# Designing an antibody against bacterial RNA-binding protein S4

The target is the bacterial RNA-binding protein S4, or possibly one domain of it. Its binding site combines a hydrophobic patch, where a strand meets a helix, with a stretch rich in lysines and glycines.

Target sequence: MEIIEFELKDEYIELNKLLKFTGVCDTGGDAKMSIDQGLVKYNNQVETQRRKKVRKGDTIQFQQYQIEIR

Starting antibody Fv: VH: QVQLQQSGPRLVRPSQTLSLTCAISGDSVSNSYVEWSWIRQSPSRGLEWLGRTNFGYRPGNDYAVSVKSRITVNPDTSRNQFTLQLNSVTPEDTALYYCARKYEVSEPLSDAFDYWGQGTLVTVSS VL: QSALTQPASVSGSPGQSITISCTGTSSDGVDYDDISWYQQHPDKAPKVLLYEVSKRPSGVSSRFSGSKSGNTASLTISGLQAEDQADYHCSSEGSSRTEVFGGGTKLTVL

Here is the predicted structure of the unmutated complex.
């Protein structure tokens, strides 16, 4: 499991943007498809909302990556 | 208060290298939440994105397929600027060249080129 | 030829509403949820009008609105004013982490 620590500057970031910006997905389209297909976990639960608001303290899991929001 | 100031020659001969500089004030070229791009404009092709550099969570460069074999974008943290080098130019590279910042993560403005340089008209001619 | 197609020109009279389209193809890899629009007056750099299809930056008039359907994004300018005479460009992320611009639309206010 590769840990990515993401420093959130605003109140939240949308899940699809987070996956693209951290590079765990190559494009915004790849991020949206992965979320739609149920491949992404938000706080240990499958998340299918592309624009899920992700906040400090949340954890995202996708493939070998775990993104920790701080 | 971000400003992008361009500099460089306005006339370049065919087969030479086009080199432009974009100096940044009010932000850092190493800002991990933005990307720095070169975009050109001509009557025949309109706006055309050429390439980018960034220091974000996926640092490095991306280039348009059409110029990938000839282009380099270099950041310079000590001078707070980034440069365009386009090798082996032809008259088809004649265009108005812009540098621009893309803000990737902040609300309310995300995934847009929010600051642009003033533009540099470069003519490639013998 | 750009992957995003815009009409070359549109025109309207003051007070009218006009719409500018930005159309891709179904296989182009373009992210239609992240279409941005730029206004460019003569001899000036482009200025962002809309991002993420319909969101307006601070300072952009509510006369500018955006929508999408399938692989077509639309910019609508209501209450057309003489100052709206400019070039308009759409853009989005393309395949392989590239950026794509439409061919541009010249708006004439008559």
């Amino acid at each position: 499991m590769e840990i990515i620590e993401f420093e959130l500057k605003d109140e939240y970031i949308e899940l699809n943007k987070l996956l693209k910006f951290t590079g765990v997905c190559d494009t915004g389209g790849d991020a949206k498809m992965s979320i739609d297909q149920g491949l992404v976990k938000y706080n240990n639960q499958v998340e299918t909302q592309r624009r899920k608001k992700v906040r400090k303290g949340d954890t995202i899991q996708f493939q070998q990556y775990q993104i920790e929001i701080r | 208060q971000v400003q992008l100031q361009q500099s460089g020659p306005r006339l370049v001969r065919p087969s030479q290298t086009l080199s432009l500089t974009c100096a940044i004030s009010g932000d850092s070229v190493s800002n991990s939440y933005v990307e720095w791009s070169w975009i050109r404009q001509s009557p025949s092709r309109g706006l055309e994105w050429l390439g980018r550099t960034n220091f974000g969570y996926r640092p490095g460069n991306d280039y348009a397929v059409s110029v990938k074999s000839r282009i380099t974008v270099n950041p310079d943290t000590s001078r707070n600027q980034f440069t365009l080098q386009l090798n082996s130019v032809t008259p088809e590279d004649t265009a108005l060249y812009y540098c621009a910042r893309k803000y990737e993560v902040s609300e309310p403005l995300s995934d847009a080129f929010d600051y642009w340089g003033q533009g540099t008209l470069v003519t490639v001619s013998s | 030829q750009s992957a995003l197609t815009q009409p070359a020109s549109v025109s309207g009279s003051p007070g009218q509403s006009i719409t500018i389209s930005c159309t891709g193809t179904s296989s182009d890899g373009v992210d239609y949820d992240d279409i941005s629009w730029y206004q460019q007056h003569p001899d000036k750099a482009p200025k962002v009008l809309l991002y993420e299809v319909s969101k307006r930056p601070s300072g952009v008039s509510s006369r500018f609105s955006g929508s999408k359907s399938g692989n077509t994004a639309s910019l609508t300018i209501s209450g057309l004013q003489a100052e709206d005479q400019a070039d308009y460009h759409c853009s989005s992320e393309g395949s392989s982490r590239t950026e794509v611009f439409g061919g541009g639309t010249k708006l004439t206010v008559l």

Binder residues are labelled heavy or light and numbered sequentially along each chain, not by an antibody scheme. Every structure and every effect on binding here is a computational prediction, not a measurement. Each round edits the template, meaning the best design so far, and is judged against it.

## The heavy-chain loops around target F21 and D26

Problem 1. Heavy R58, in CDR-H2, rests against target G23 and D26, forming a salt bridge with D26 and a hydrogen bond to its backbone. How would heavy R58→L change the binder's engagement with the target?

Solution. It greatly weakens predicted engagement, so the template stands. The complex cannot be modelled reliably, leaving no new contacts to inspect. Leucine has neither arginine's reach nor its polar tip, which probably makes it a poor partner for this target loop.

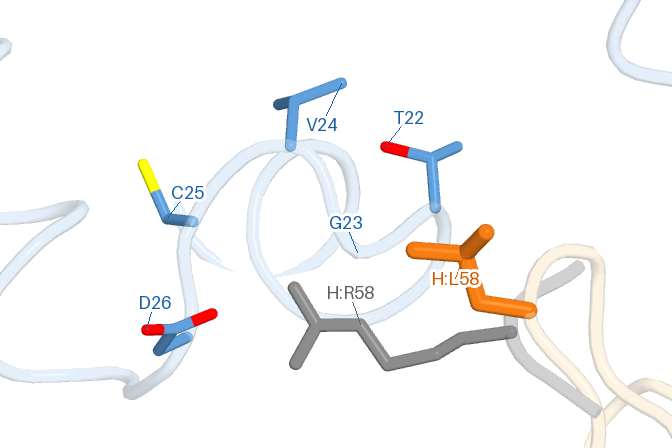
Heavy R58→L near target G23 and D26, with the old side chain gray, the new one orange and target residues blue. Each close-up shows one of several predicted models, with close polar atoms joined by dashes; the text follows the consensus of the predictions, so the two can differ.

Problem 2. Heavy E104, in CDR-H3, lies against target F21. Could you tell me whether heavy E104→M improves affinity?

Solution. No, predicted affinity is about steady, and the edit is dropped. Methionine also lies against target F21, while light E52 gains a salt bridge with target R51. A greasier side chain here apparently adds little.

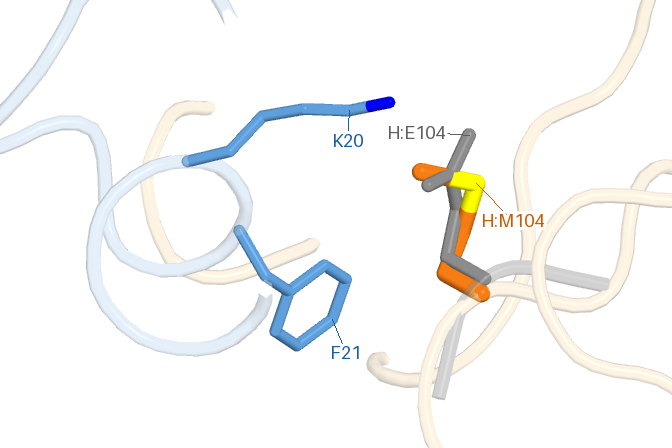
Heavy E104→M beside target K20 and F21.

Problem 3. Histidine is another possible replacement for the glutamate touching target F21. Heavy E104→H: keep or toss, binding-wise?

Solution. Either, since modelled binding is essentially unaffected; the template retains glutamate. The contact with target F21 persists, and light E52 again pairs with target R51. In this pose, the position seems to tolerate quite different chemistries.

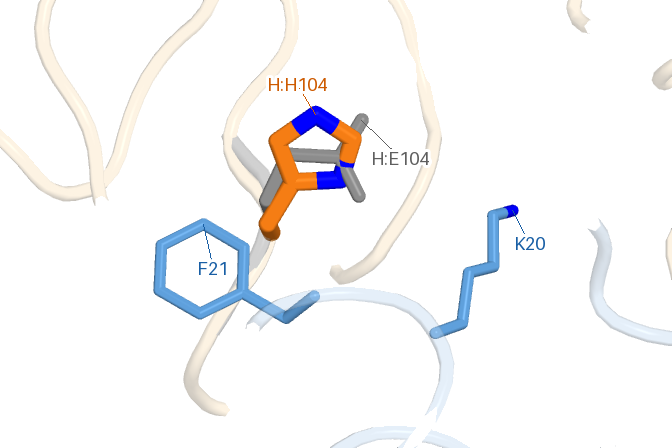
Heavy E104→H beside target K20 and F21.

## The lysine-rich face and the hydrophobic patch

Problem 4. Light D34, in CDR-L1, forms a salt bridge with target K32. Would the binder bind better or worse after light D34→E?

Solution. Better, by prediction, and the edit enters the template. The glutamate pairs with target K17 instead. It carries the same charge on a side chain one carbon longer, which may let it settle more comfortably among the target's lysines.

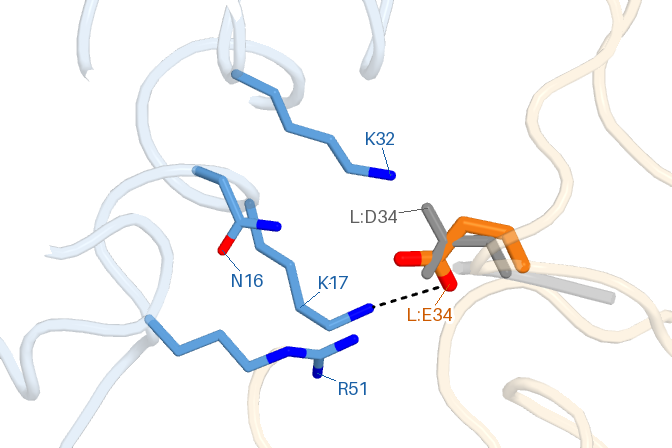
Light D34→E with target N16, K17, K32 and R51.

Problem 5. Heavy L109, in CDR-H3, has no consistent contact with the target. If heavy L109→Y were made, would binding suffer?

Solution. No, binding is predicted to improve, and the tyrosine joins the template. The pose shifts, and heavy Y109 nestles among target F6, L8, I13 and F21. It hydrogen-bonds to the backbone of target K9, while its own backbone bonds to target K17. Tyrosine plausibly suits this spot because its ring covers hydrophobic surface while its hydroxyl finds a polar partner.

The rearrangement may contribute too. Heavy E104 now forms a salt bridge with target K9, light R97 bonds to the backbone of target G23, and heavy V105 leaves target F21.

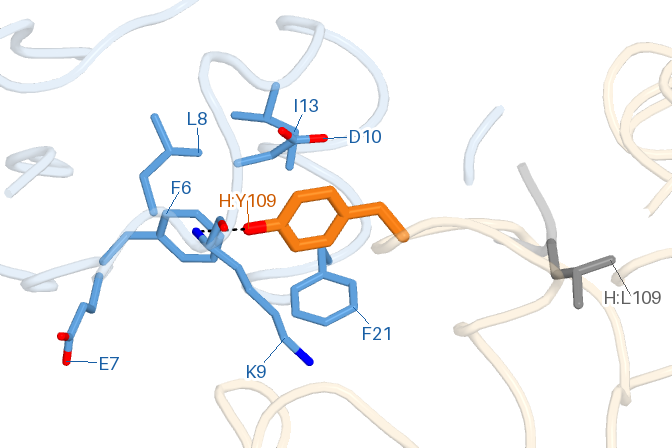
Heavy L109→Y among target F6, L8, K9, I13 and F21, with the old binder laid onto the new pose.

Problem 6. Heavy Y57, in CDR-H2, covers target F6, F21 and T22 and hydrogen-bonds to the backbone of target E7. What is the expected affinity change for the heavy Y57→S variant?

Solution. A large decrease, so tyrosine stays. Serine only grazes target I4, F6 and T22, and the hydrogen bond disappears. Such a small side chain probably leaves the hydrophobic patch poorly covered, although this round alone cannot separate lost packing from the lost bond.

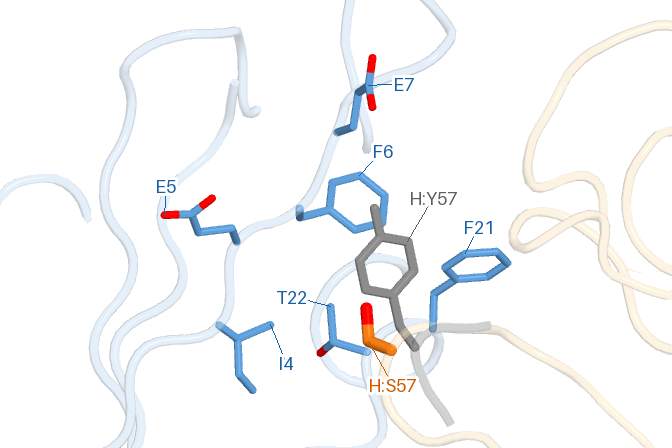
Heavy Y57→S near target I4, F6, E7, F21 and T22.

Problem 7. Light E52, in CDR-L2, makes a salt bridge with target K17. How would light E52→D change engagement with the target?

Solution. It leaves predicted engagement about unchanged and is not adopted. Aspartate still reaches target K17, suggesting that either acid serves. Elsewhere, heavy D111 also pairs with that lysine, and light R97 loses its bond to target G23.

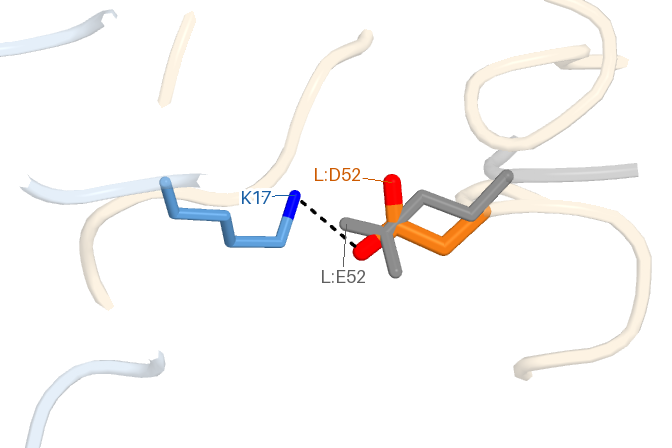
Light E52→D beside target K17.

Problem 8. Heavy Y103, in CDR-H3, touches target F21. Light D31, in CDR-L1, pairs with target K32, and light V53, in CDR-L2, makes no lasting contact. Could you say whether heavy Y103→W/light D31→G/light V53→A improves affinity?

Solution. Yes, predicted affinity improves, and all three edits pass into the template. Heavy W103 spans target K20 and F21, while neither light G31 nor light A53 holds a contact. Light Y32 settles against target G29 and K32 and bonds to that lysine through its own backbone. Losses include the salt bridge from light D33 to target K32 and the bond from heavy R58 to the backbone of target D26.

The larger ring may cover more surface, and glycine may let CDR-L1 adjust, but no single edit can take the credit.

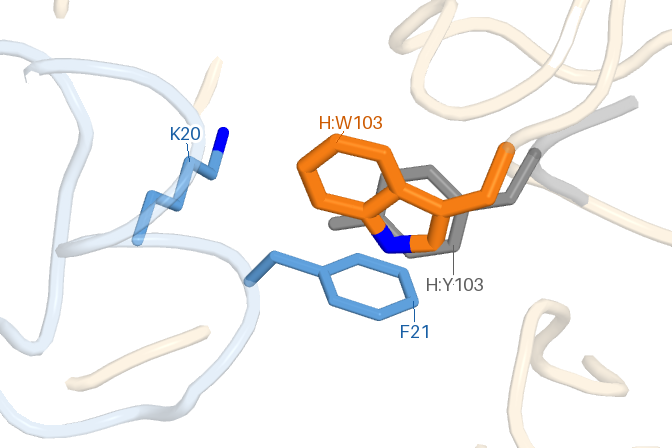
Heavy Y103→W beside target K20 and F21.

## CDR-H2 and the surroundings of target K20

Problem 9. In the current template, heavy R58 lies along target T22 and G23 and hydrogen-bonds to the backbone of G23. Heavy R58→P: keep or toss, binding-wise?

Solution. Toss; modelled binding worsens. Proline only brushes those residues, and light R97 loses its links to target G23 and D26. Like leucine, proline has no side-chain hydrogen-bond donor, so both results suggest that this loop favors a long, polar partner. Proline may also constrain CDR-H2.

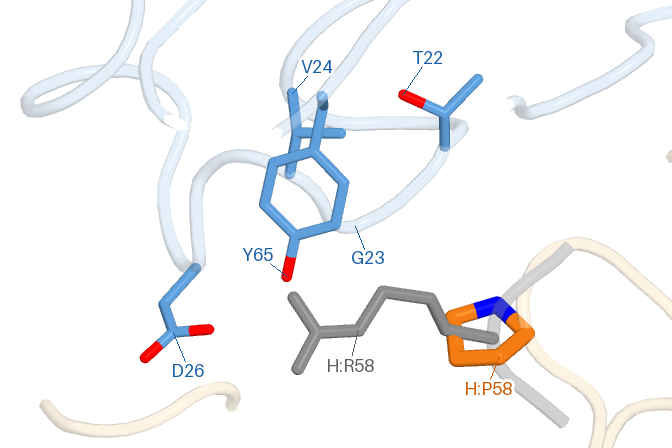
Heavy R58→P near target T22, G23, D26 and Y65.

Problem 10. Heavy Y57 sets its ring against target F6, F21 and T22 and bonds to the backbone of target E7. Would the binder bind better or worse after heavy Y57→F?

Solution. Neither, it is predicted to be similar, and the template keeps tyrosine. Phenylalanine gives up the hydrogen bond and the contact with target T22 but still meets target F6 and F21. Set beside the serine result, this suggests that the ring matters much more than the hydroxyl.

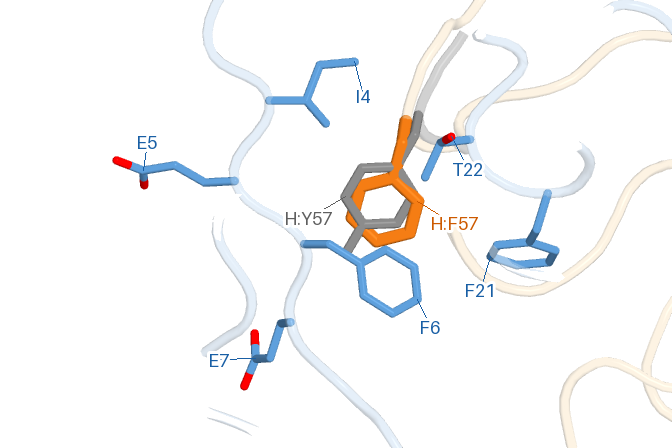
Heavy Y57→F near target F6, E7, F21 and T22.

Problem 11. Heavy D111, in CDR-H3, forms a salt bridge with target K20. If heavy D111→Y were made, would binding suffer?

Solution. Yes, binding is expected to suffer, so aspartate remains. Tyrosine leans on target K20 but cannot balance its charge. Packing is apparently an inadequate substitute for the salt bridge here.

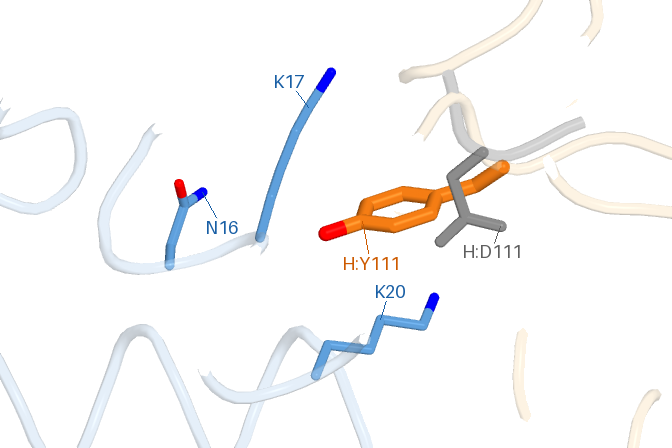
Heavy D111→Y with target N16, K17 and K20.

Problem 12. Heavy Y57 contacts target F6, E7, F21 and T22, and heavy D111 pairs with target K20. Light E93, in CDR-L3, shares that lysine, touches target T27 and G28, and hydrogen-bonds to the backbone of target G28 and G29. What is the expected affinity change for heavy Y57→I/heavy D111→E/light E93→N?

Solution. A large decrease, and none of the edits is kept. Heavy I57 meets target I4, F6 and T22 but misses F21 and E7. Heavy E111 preserves its salt bridge. Light N93 retains only the contact with target T27, and light E34 loses a salt bridge it now makes with target K20 in the template. The missing ring and the missing light-chain acid are both plausible causes, though their effects cannot be separated.

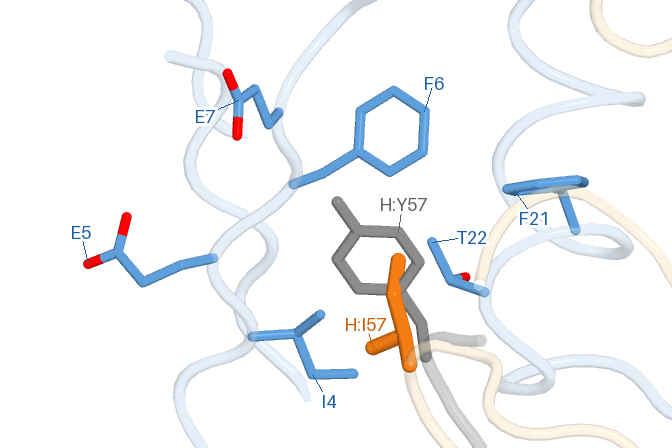
Heavy Y57→I near target I4, F6, E7, F21 and T22.

Problem 13. Heavy W103 rests on target K20 and F21, and heavy S110, also in CDR-H3, skims target K17. Light E93 links target K20 with T27, G28 and G29. How would heavy W103→L/heavy S110→T/light E93→R change engagement?

Solution. It sharply weakens predicted engagement, and the template is unchanged. No dependable pose emerges, so contacts cannot explain the result. Arginine would put positive charge beside target K20, and leucine would remove a broad ring, but neither edit is tested alone.

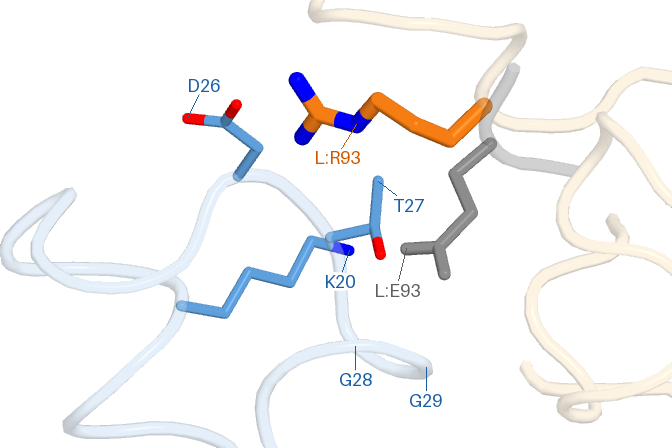
Light E93→R with target K20, T27, G28 and G29.

Problem 14. Light G94, in CDR-L3, makes only glancing contact with target T27. Can you tell me whether light G94→H improves affinity?

Solution. No, computed affinity is roughly steady, so glycine stays. Histidine hardly reaches target T27 either. Heavy R58 regains its bond to the backbone of target D26, while light R97 loses its bond to target G23. The added side chain seems too peripheral to help.

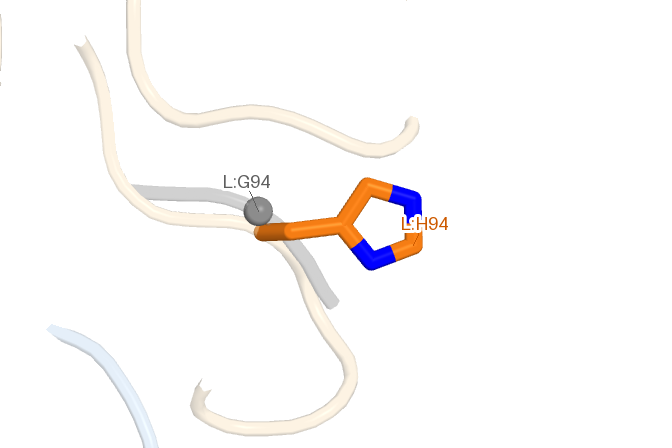
Light G94→H, with no target residue close enough to be drawn.

Problem 15. Heavy K102, in CDR-H3, holds its positive charge close to that of target K20. Heavy K102→R: keep or toss, binding-wise?

Solution. Either. Predicted binding is about the same, and the template retains lysine. Arginine is also positive and stays near target K20, so any repulsion presumably persists. Light E93 stops packing against target G28 and light R97 loses its bond to target G23, without evident cost.

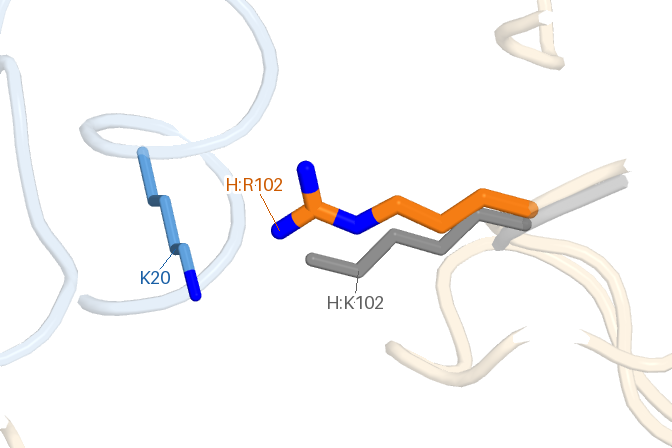
Heavy K102→R beside target K20.

Problem 16. Heavy Y57 still lies across target F6, F21 and T22, bonded to the backbone of target E7. Would the binder bind better or worse after heavy Y57→H?

Solution. Neither, the prediction is much the same, and the edit is not carried forward. Histidine preserves the packing and bonds to the backbone of target E5 instead. This supports the inference that the position needs a flat aromatic ring, which tyrosine, phenylalanine and histidine have and serine and isoleucine lack.

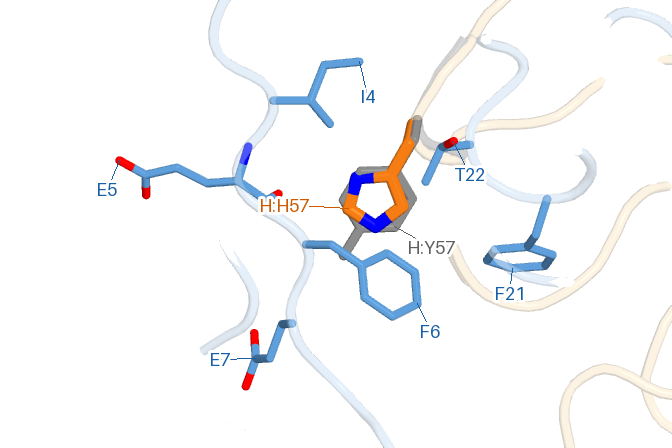
Heavy Y57→H near target E5, F6, F21 and T22.

## The whole interface

The best design is the template from round 8, which is predicted to bind far better than the start. It carries heavy Y103→W/L109→Y and light D31→G/D34→E/V53→A.

Final design: VH: QVQLQQSGPRLVRPSQTLSLTCAISGDSVSNSYVEWSWIRQSPSRGLEWLGRTNFGYRPGNDYAVSVKSRITVNPDTSRNQFTLQLNSVTPEDTALYYCARKWEVSEPYSDAFDYWGQGTLVTVSS VL: QSALTQPASVSGSPGQSITISCTGTSSDGVGYDEISWYQQHPDKAPKVLLYEASKRPSGVSSRFSGSKSGNTASLTISGLQAEDQADYHCSSEGSSRTEVFGGGTKLTVL

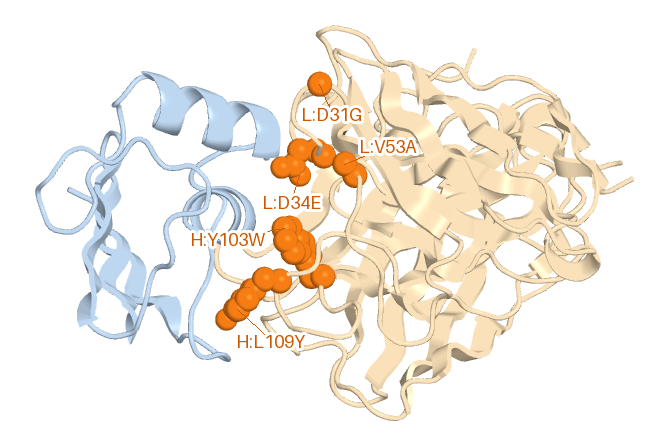
The final complex, with the target pale blue, the binder pale orange and side chains that differ from the start as orange spheres.

The predictions favor aromatic rings over the target's hydrophobic patch. Tyrosine at heavy 109 reaches target F6, L8, I13 and F21, while heavy 57 needs a ring but can spare the hydroxyl. Tryptophan at heavy 103 fits this picture, though it is supported only as part of a combination.

Around the target's lysines, the predictions favor acids. Glutamate at light 34 pairs with target K20 and K32 in the final model, heavy D111 and light E93 meet target K20, and either acid at light 52 serves target K17. Beside target T22 and G23, arginine is preferred at heavy 58.

They argue against shrinking heavy 57 to serine, putting leucine or proline at heavy 58, or trading the acid at heavy 111 for tyrosine. Neutralizing or reversing light E93 also looks risky, on the evidence of combined edits. The substitutions tried at heavy 102, heavy 104 and light 94 offer no predicted gain.